Substitutions in a minibinder against a class I SAM-dependent methyltransferase

The target was a class I SAM-dependent methyltransferase from Actinomycetes.

Target sequence: MALTEGPDALAPARALELGCGTGTNAVYLARHGWQVTAVDLVDRAVRRAREKAEGADGAGAGVTVLCGDATRLNEVGVPGPYDLFFDLSCYCGIPPHRRDAYAAGLTERASPGARLLMFGYGPEAFDDPISGGTVDELRARFTGWQLVDVTPGTNTVLTFWFTLFRER

Starting binder sequence: PLIYKEDDDTAVLRNEDGKVLMRLTIDFDKGKPYLEVSEEFSKEKKQEAEENLQKFYELERKNTDPSEEFGLLEIIFGVAIKLYRILK

The two are predicted to dock like this:
Amino acid sequence: MALTEGPDALAPARALELGCGTGTNAVYLARHGWQVTAVDLVDRAVRRAREKAEGADGAGAGVTVLCGDATRLNEVGVPGPYDLFFDLSCYCGIPPHRRDAYAAGLTERASPGARLLMFGYGPEAFDDPISGGTVDELRARFTGWQLVDVTPGTNTVLTFWFTLFRER
Amino acid sequence: PLIYKEDDDTAVLRNEDGKVLMRLTIDFDKGKPYLEVSEEFSKEKKQEAEENLQKFYELERKNTDPSEEFGLLEIIFGVAIKLYRILK
């Protein structure tokens, strides 16, 4: 991933992962020097993510896993600010009427120049205008961010990687 | 439908009411996908999805290395979308 490796990679600082599951990506980020807060709604997933972090030979000290709703980060107790946000299919699983609250929660916790990396699917994936995200939708909901990259998934034009950049 | 990652190896598709329509689990060590689908889909469509399950996994696997960063995510979502297009 260009954000964590290579000549254009961000210098490690603080990262927030939304919808972390059992913590594989959170531990990966911590192994690369990030201080990671990871959030998932499912208690069992959170417990397993904490176990994985504890078993990660010292890197896990940089991982904090919280259980809660990513559209209600104040209630979860997620601090800020963060320099990197990972959304690996969290946004596209959120009912559309909660997506503005999600975007606001991330925006509120973003350092100037923060980046959001999002994996998701477009509306054509399921022939359902409600299900996916679009470039226009992301621009409209993530006020104060710039959508700076859209890259198709490896072997399908139905999934996409979005990179958003927090201005100021 | 709304799709999310339930685990590193599991994707869940739900309708707008929260009902689970499909659960796809991939045993990456054995190279075997497993599919559970809602009773609401026709028997013929469910059978067609099952008949294509391994093929869709192999196609995604051929073009995406699961050991690469986020490779598992791309594979499981690619397979899930193809299966849903059969089911709907």

All structures and binding outcomes described here were predicted by computer, and none was measured in an assay.

1. The first mutant carried E69L/K88R, both in binder loops. Glu69 had lain against target Met1 and Tyr28 and hydrogen-bonded to both, while Lys88 had formed a salt bridge with target Asp127. In the prediction, the mutant looked like neither a better nor a worse binder than the starting design, which was retained. Leu69 rested on Tyr28, and Arg88 only grazed target Phe126 and Asp127. The original polar contacts probably contributed little, as is common where water competes for them.

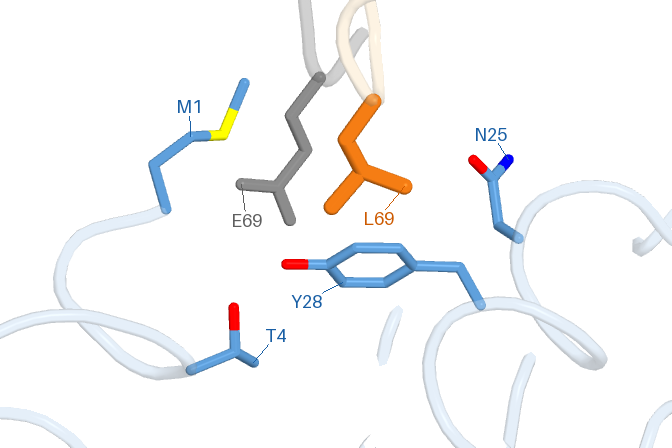
E69L beside target Met1, Thr4, Asn25 and Tyr28, with the old side chain in gray, the new one in orange and target residues in blue. These views use one predicted model apiece and draw its polar contacts as dashes; some don't hold up in repeat predictions, and the text doesn't count them.

2. K5V/L73A changed the binder's first strand and second helix. Lys5 had brushed target Gly19, Cys20, Asn25 and Leu88, and Leu73 had sat on a hydrophobic patch formed by target Leu88, Phe119 and Trp161. Upon these substitutions, the complex was predicted to form as readily as before, and neither was kept. Val5 just reached target Gly21, and Ala73 had almost withdrawn from the patch. New hydrogen bonds from binder Glu69 to target Leu3 and Thr4 may have offset the lost packing.

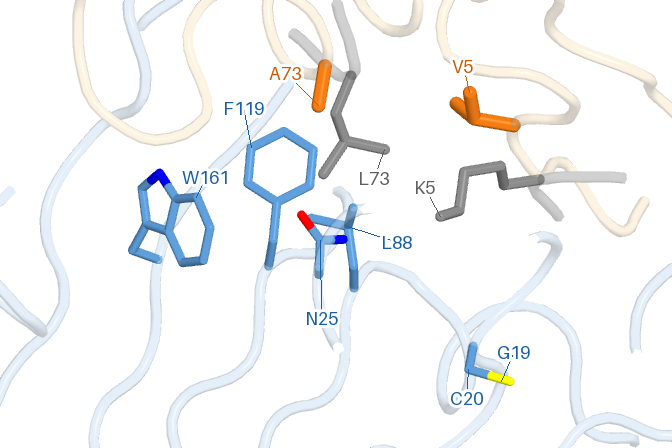
K5V/L73A with target Gly19, Cys20, Asn25, Leu88, Phe119 and Trp161.

3. E69P replaced the loop glutamate that had hydrogen-bonded to target Tyr28 and the backbone of Met1. For this mutant, the modelled interface bound no differently, so the starting design remained the best so far. Pro69 made only faint contact with Met1. Together with the earlier leucine, this suggested that glutamate supplied little net benefit at this position.

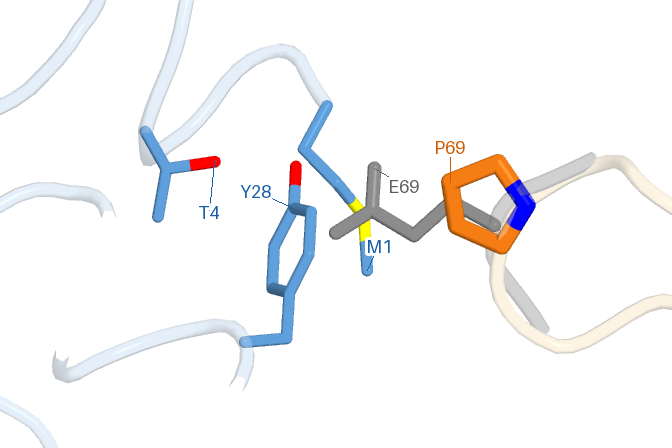
E69P near target Met1, Thr4 and Tyr28.

4. L59N put a polar side chain into the binder's first helix, where Leu59 had made no lasting contact with the target. The mutant looked equal to the best design so far in predicted binding and was set aside. Asn59 also stayed clear of the target, which probably explained the tolerance. Neighbouring Glu60 lost its hydrogen bond to target Asn155 at no evident cost.

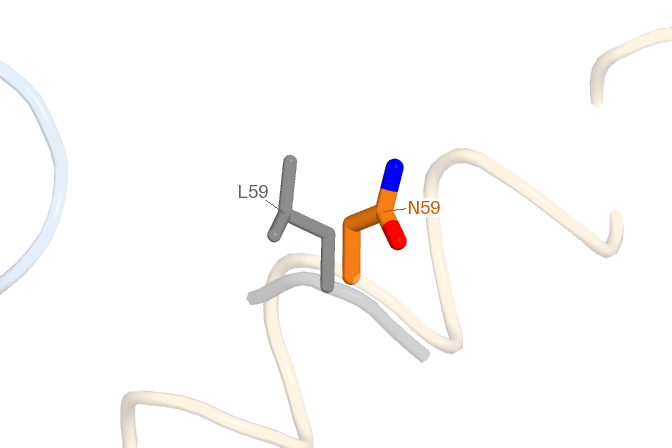
L59N, with no target residue near enough to be drawn.

5. T64G removed a side chain from the loop between the binder's helices, where Thr64 had lightly touched target Thr154 and Asn155. The complex was expected to form just as readily, and threonine was retained. Gly64 still skimmed Asn155. In this design, the side chain apparently offered too little contact for its removal to matter.

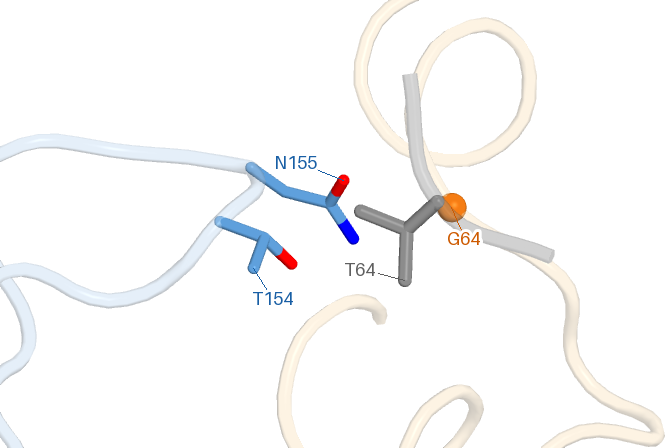
T64G next to target Thr154 and Asn155.

6. F77L exchanged an aromatic side chain for an aliphatic one in the binder's second helix. Phe77 had rested against target Ser89 and Phe119. The computed interface bound about as well as before, and the substitution was not carried forward. Leu77 kept those partners, reached target Tyr121 and Thr159, and made a backbone hydrogen bond to Tyr121, while binder Pro1 lost contacts. Either hydrophobic side chain seemed able to fill this site.

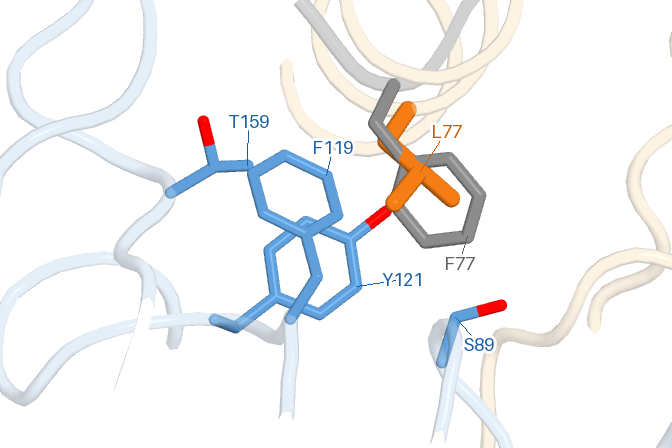
F77L among target Ser89, Phe119, Tyr121 and Thr159.

7. Y4R placed a positive charge on the binder's first strand, where Tyr4 had made only glancing contact with target Ser89. The mutant looked like a better binder in the prediction and became the best design so far. Arg4 formed a salt bridge with target Asp40, while adjacent Lys5 gained a hydrogen bond to the backbone of target Gly19 and packing against Leu88. The long, charged side chain probably helped by reaching an acidic group that tyrosine had left unused, although closer engagement of the strand may also have counted.

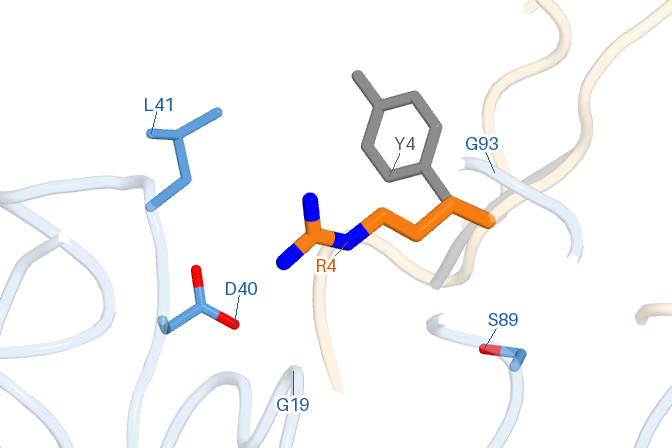
Y4R with target Gly19, Asp40, Leu41, Ser89 and Gly93.

8. L53A/E69K was added to the design containing Arg4. Leu53, in the first helix, had no persistent target contact, and Glu69 by now lay only against target Met1. Upon these substitutions, the modelled complex formed far more readily, and both were carried forward. Lys69 hydrogen-bonded to target Asn25 and lay along Tyr28, while Ala53 remained off the interface. Binder Asn63 also gained a hydrogen bond to the backbone of target Thr154. Lysine's hydrocarbon stem and charged tip plausibly suited this mixed aromatic and polar surface, but its contribution could not be separated from that of L53A.

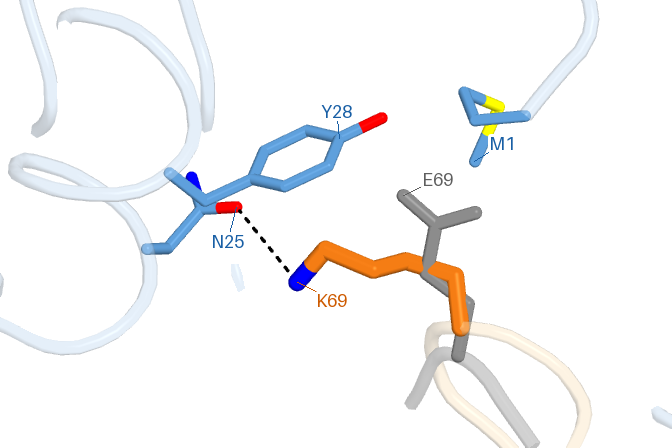
E69K beside target Met1, Asn25 and Tyr28.

9. L73V/Y84F trimmed side chains on the binder's second helix. Leu73 had contacted target Leu88, Phe119 and Trp161, and Tyr84 had leaned on target Phe126. For this mutant, the interface was predicted to bind far worse, and the pair was dropped. Val73 no longer reached Leu88, whereas Phe84 still met Phe126. Lost bulk alone was an unconvincing explanation, since the smaller alanine had been tolerated at position 73 in an earlier pair. Valine's branched shape, which is unfavorable in helices, or the missing tyrosine hydroxyl may have been responsible.

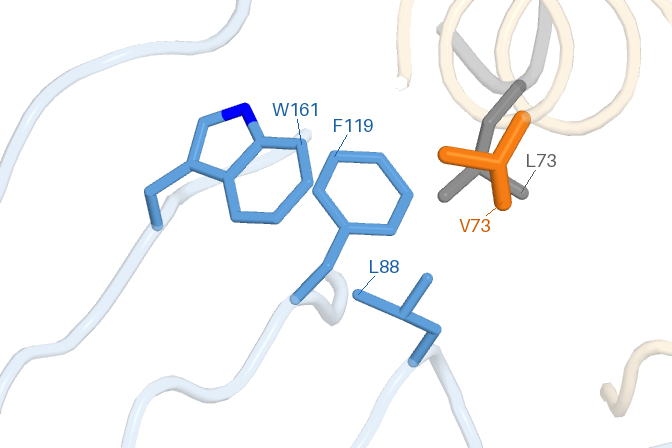
L73V against target Leu88, Phe119 and Trp161.

10. E6D/L13M made conservative changes in the binder's first and second strands. Glu6 had scarcely reached target Gly21, and Leu13 had pressed against target Phe126. The mutant's predicted binding looked neither better nor worse, leaving the best design so far unchanged. Asp6 brushed target Gly21 and Val42, and Met13 preserved the contact with Phe126. A flexible hydrophobic side chain apparently served as well as leucine beside that ring.

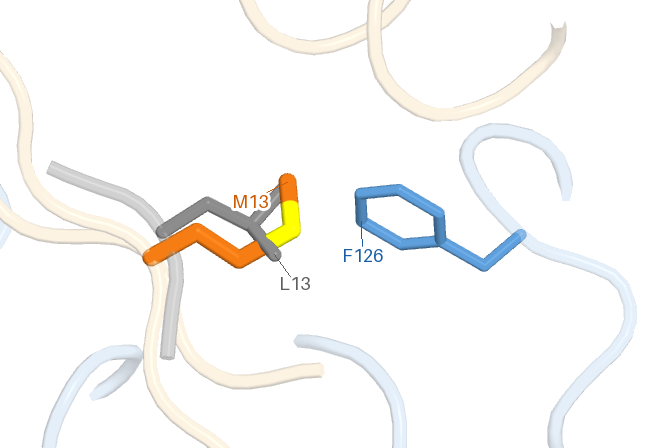
L13M next to target Phe126.

11. E16L removed a charge from a binder loop, where Glu16 had lain against target Pro96 and Ile130. Upon this substitution, the complex was computed to form as readily as before, and glutamate stayed. Leu16 only skimmed target Pro95 and Pro96, while binder Pro1 gained a backbone hydrogen bond to target Ser131. Although its neighbours were nonpolar, leucine did not settle closely against them, which may explain the lack of benefit.

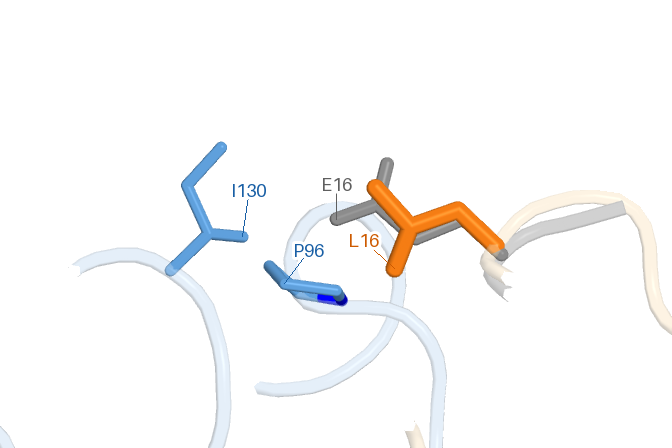
E16L near target Pro96 and Ile130.

12. I3L/N63H altered separate parts of the interface. Ile3, on the first strand, had packed against target Tyr121 and made a backbone hydrogen bond to it. Asn63, on the first helix, had touched target Thr156 and hydrogen-bonded to the backbone of Thr154. The modelled interface bound better, and this mutant became the best design so far. Leu3 kept the Tyr121 contacts and added target Phe126, while His63 retained only the packing against Thr156. Elsewhere, binder Arg4 gained contact with target Gly93, and Lys69 lost its bond to target Asn25. A better fit of leucine against the aromatic rings was a plausible cause, though neither substitution was tested alone.

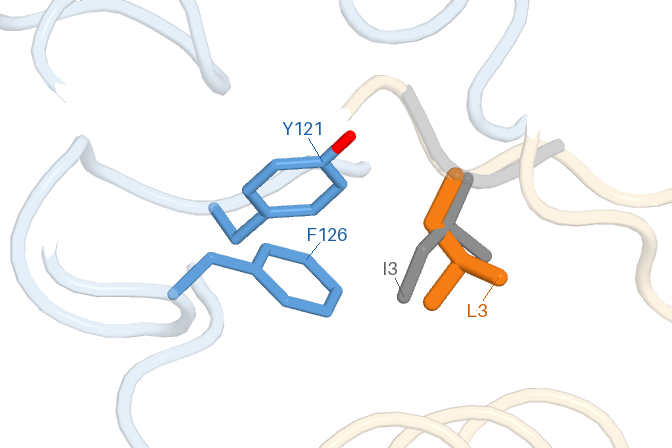
I3L with target Tyr121 and Phe126.

13. K5F/K69I replaced two binder lysines with hydrophobic residues. Lys5 had rested on target Leu88 and made a backbone hydrogen bond to Ser89, while Lys69 had lain against target Met1 and Tyr28. In the prediction, the mutant looked like a far worse binder than the best design so far, so both lysines stayed. Phe5 hardly reached Leu88, and Ile69 kept only Tyr28. Binder Arg4 lost its packing against target Cys90 and Gly93, although it regained the Asp40 salt bridge, which had lapsed in the meantime. The bulky ring may have unsettled the first strand, and losing the charge at position 69 may also have hurt.

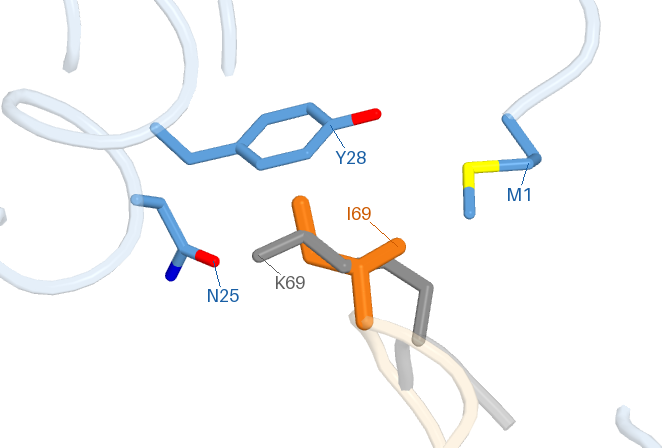
K69I beside target Met1, Asn25 and Tyr28.

14. L2S introduced a small polar residue into the binder's first strand, where Leu2 had covered target Gly93 and Pro95. Upon this substitution, the complex was predicted to form less readily, and leucine was kept. Ser2 touched Gly93 but fell short of Pro95, and binder Arg4 lost its own contact with Gly93. Leucine's nonpolar bulk probably helped seat the strand. The return of the salt bridge between binder Lys88 and target Asp127 did not make up the difference.

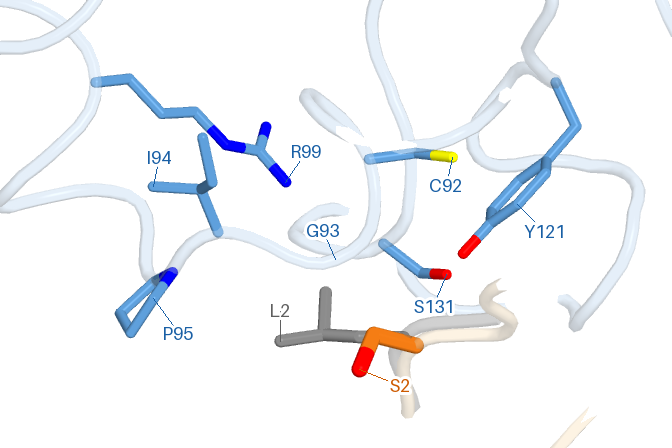
L2S among target Cys92, Gly93, Ile94, Pro95, Arg99, Tyr121 and Ser131.

15. E60R/F77D changed a residue in each binder helix. Glu60 had hydrogen-bonded to target Thr156, and Phe77 had nestled among target Ser89, Phe119, Tyr121 and Thr159. For this mutant, the computed interface bound far worse, and neither substitution was adopted. Arg60 bonded to the backbone of target Thr154 instead. Asp77 hydrogen-bonded to Ser89 and still touched Phe119, but lost Tyr121 and Thr159. Burying a carboxylate in a site that had accepted phenylalanine and leucine was probably costly, though the charge reversal at position 60 could have contributed.

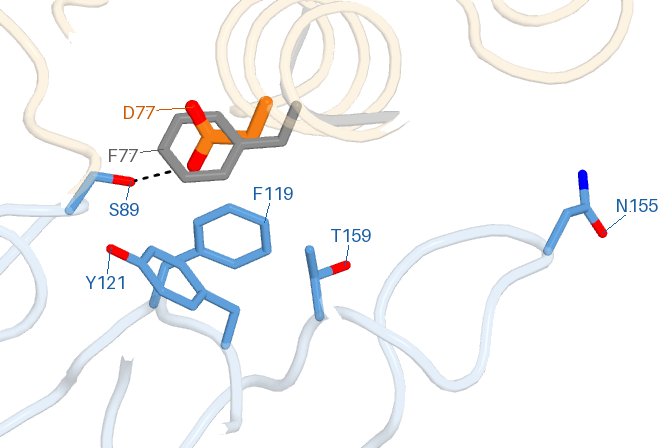
F77D with target Ser89, Phe119, Tyr121, Asn155 and Thr159.

16. F70L/E74H affected the binder's second helix and the loop before it. Phe70 had contacted target Met1, Leu88 and Trp161. Glu74 had lain against target Phe119 and Gly153 and hydrogen-bonded to Thr154, Asn155, Thr159 and Trp161. The mutant looked like a much weaker binder in the model and was discarded. Leu70 lost Met1, while His74 kept bonds to Asn155 and Thr159 but lost those to Thr154 and Trp161. Histidine probably could not reproduce the carboxylate's hydrogen-bond network, and the smaller residue at position 70 may have added to the loss.

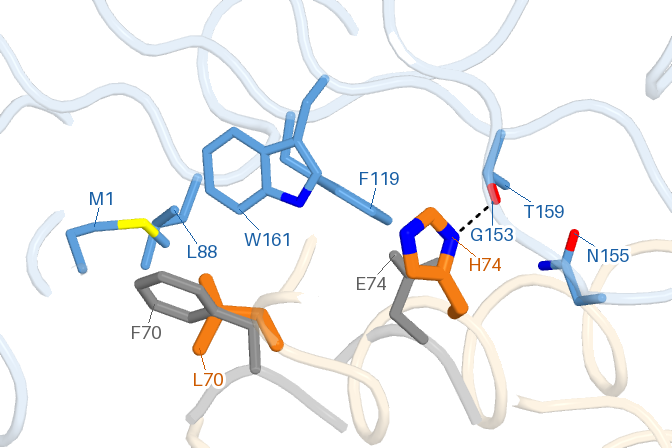
F70L/E74H with target Met1, Leu88, Phe119, Gly153, Asn155, Thr159 and Trp161.

17. L3R/L13F changed two binder strand leucines that had both rested on target Phe126. Leu3 had also packed against target Tyr121 and made a backbone hydrogen bond to it. Upon these substitutions, the complex was expected to form far less readily, and both leucines were retained. The mutant could not be placed reliably on the target, so no contacts were available to explain the result. A charge at a hydrophobic site, crowding by the larger ring, or both could have been the cause.

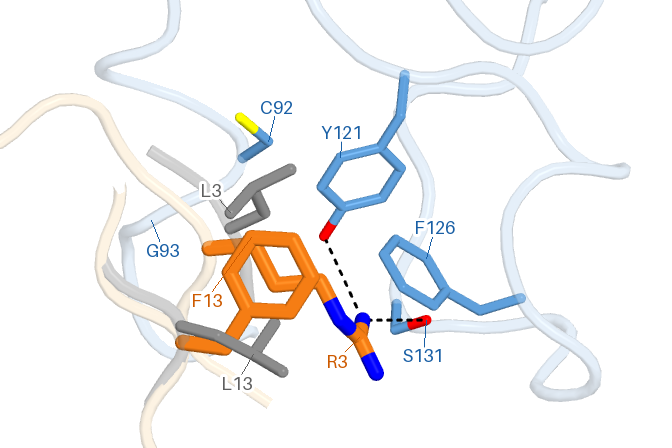
L3R/L13F with target Cys92, Gly93, Tyr121, Phe126 and Ser131.

The best design overall was mutant 12, which carried Y4R, L53A/E69K and I3L/N63H. It was predicted to bind far better than the starting design, and its interface was modelled with confidence.

Final binder sequence: PLLRKEDDDTAVLRNEDGKVLMRLTIDFDKGKPYLEVSEEFSKEKKQEAEENAQKFYELERKHTDPSEKFGLLEIIFGVAIKLYRILK

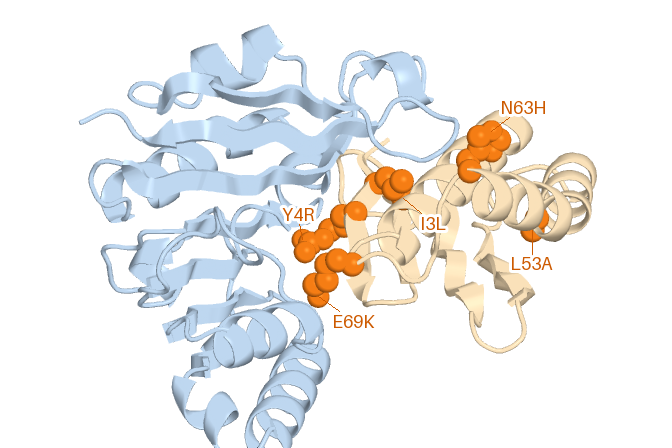
The whole final complex, with the target in pale blue, the binder in pale orange and side chains that differ from the start as orange spheres.

Against this target, the predictions favored a closely seated first strand that began with hydrophobic residues and continued with long basic ones. Binder Leu2 covered target Gly93 and Pro95, and Leu3 met target Tyr121 and Phe126. The latter ring was also surrounded by binder Pro1, Ile81, Tyr84 and position 13, where leucine or methionine served. Arginine was preferred to tyrosine at position 4, although in the final model it lay against target Cys90 and Gly93 without the Asp40 salt bridge. Designs with lysine at positions 5 and 69 fared best, on evidence from paired substitutions.

Around the second helix, the predictions favored hydrophobic side chains at binder positions 70, 73 and 77, facing target Leu88, Phe119, Tyr121 and Trp161. Beside them, binder Glu74 bonded to target Thr154, Asn155, Thr159 and Trp161, and Glu60 to target Thr156. Binder positions 16, 59, 64 and 88 tolerated the changes tried without benefiting from them.

The clearest single change to avoid was a small polar residue at position 2. The large predicted losses all came from pairs, so their causes were less certain, but they argued against a charge at position 3 or 77, valine at 73, histidine at 74, and hydrophobic replacements for both Lys5 and Lys69.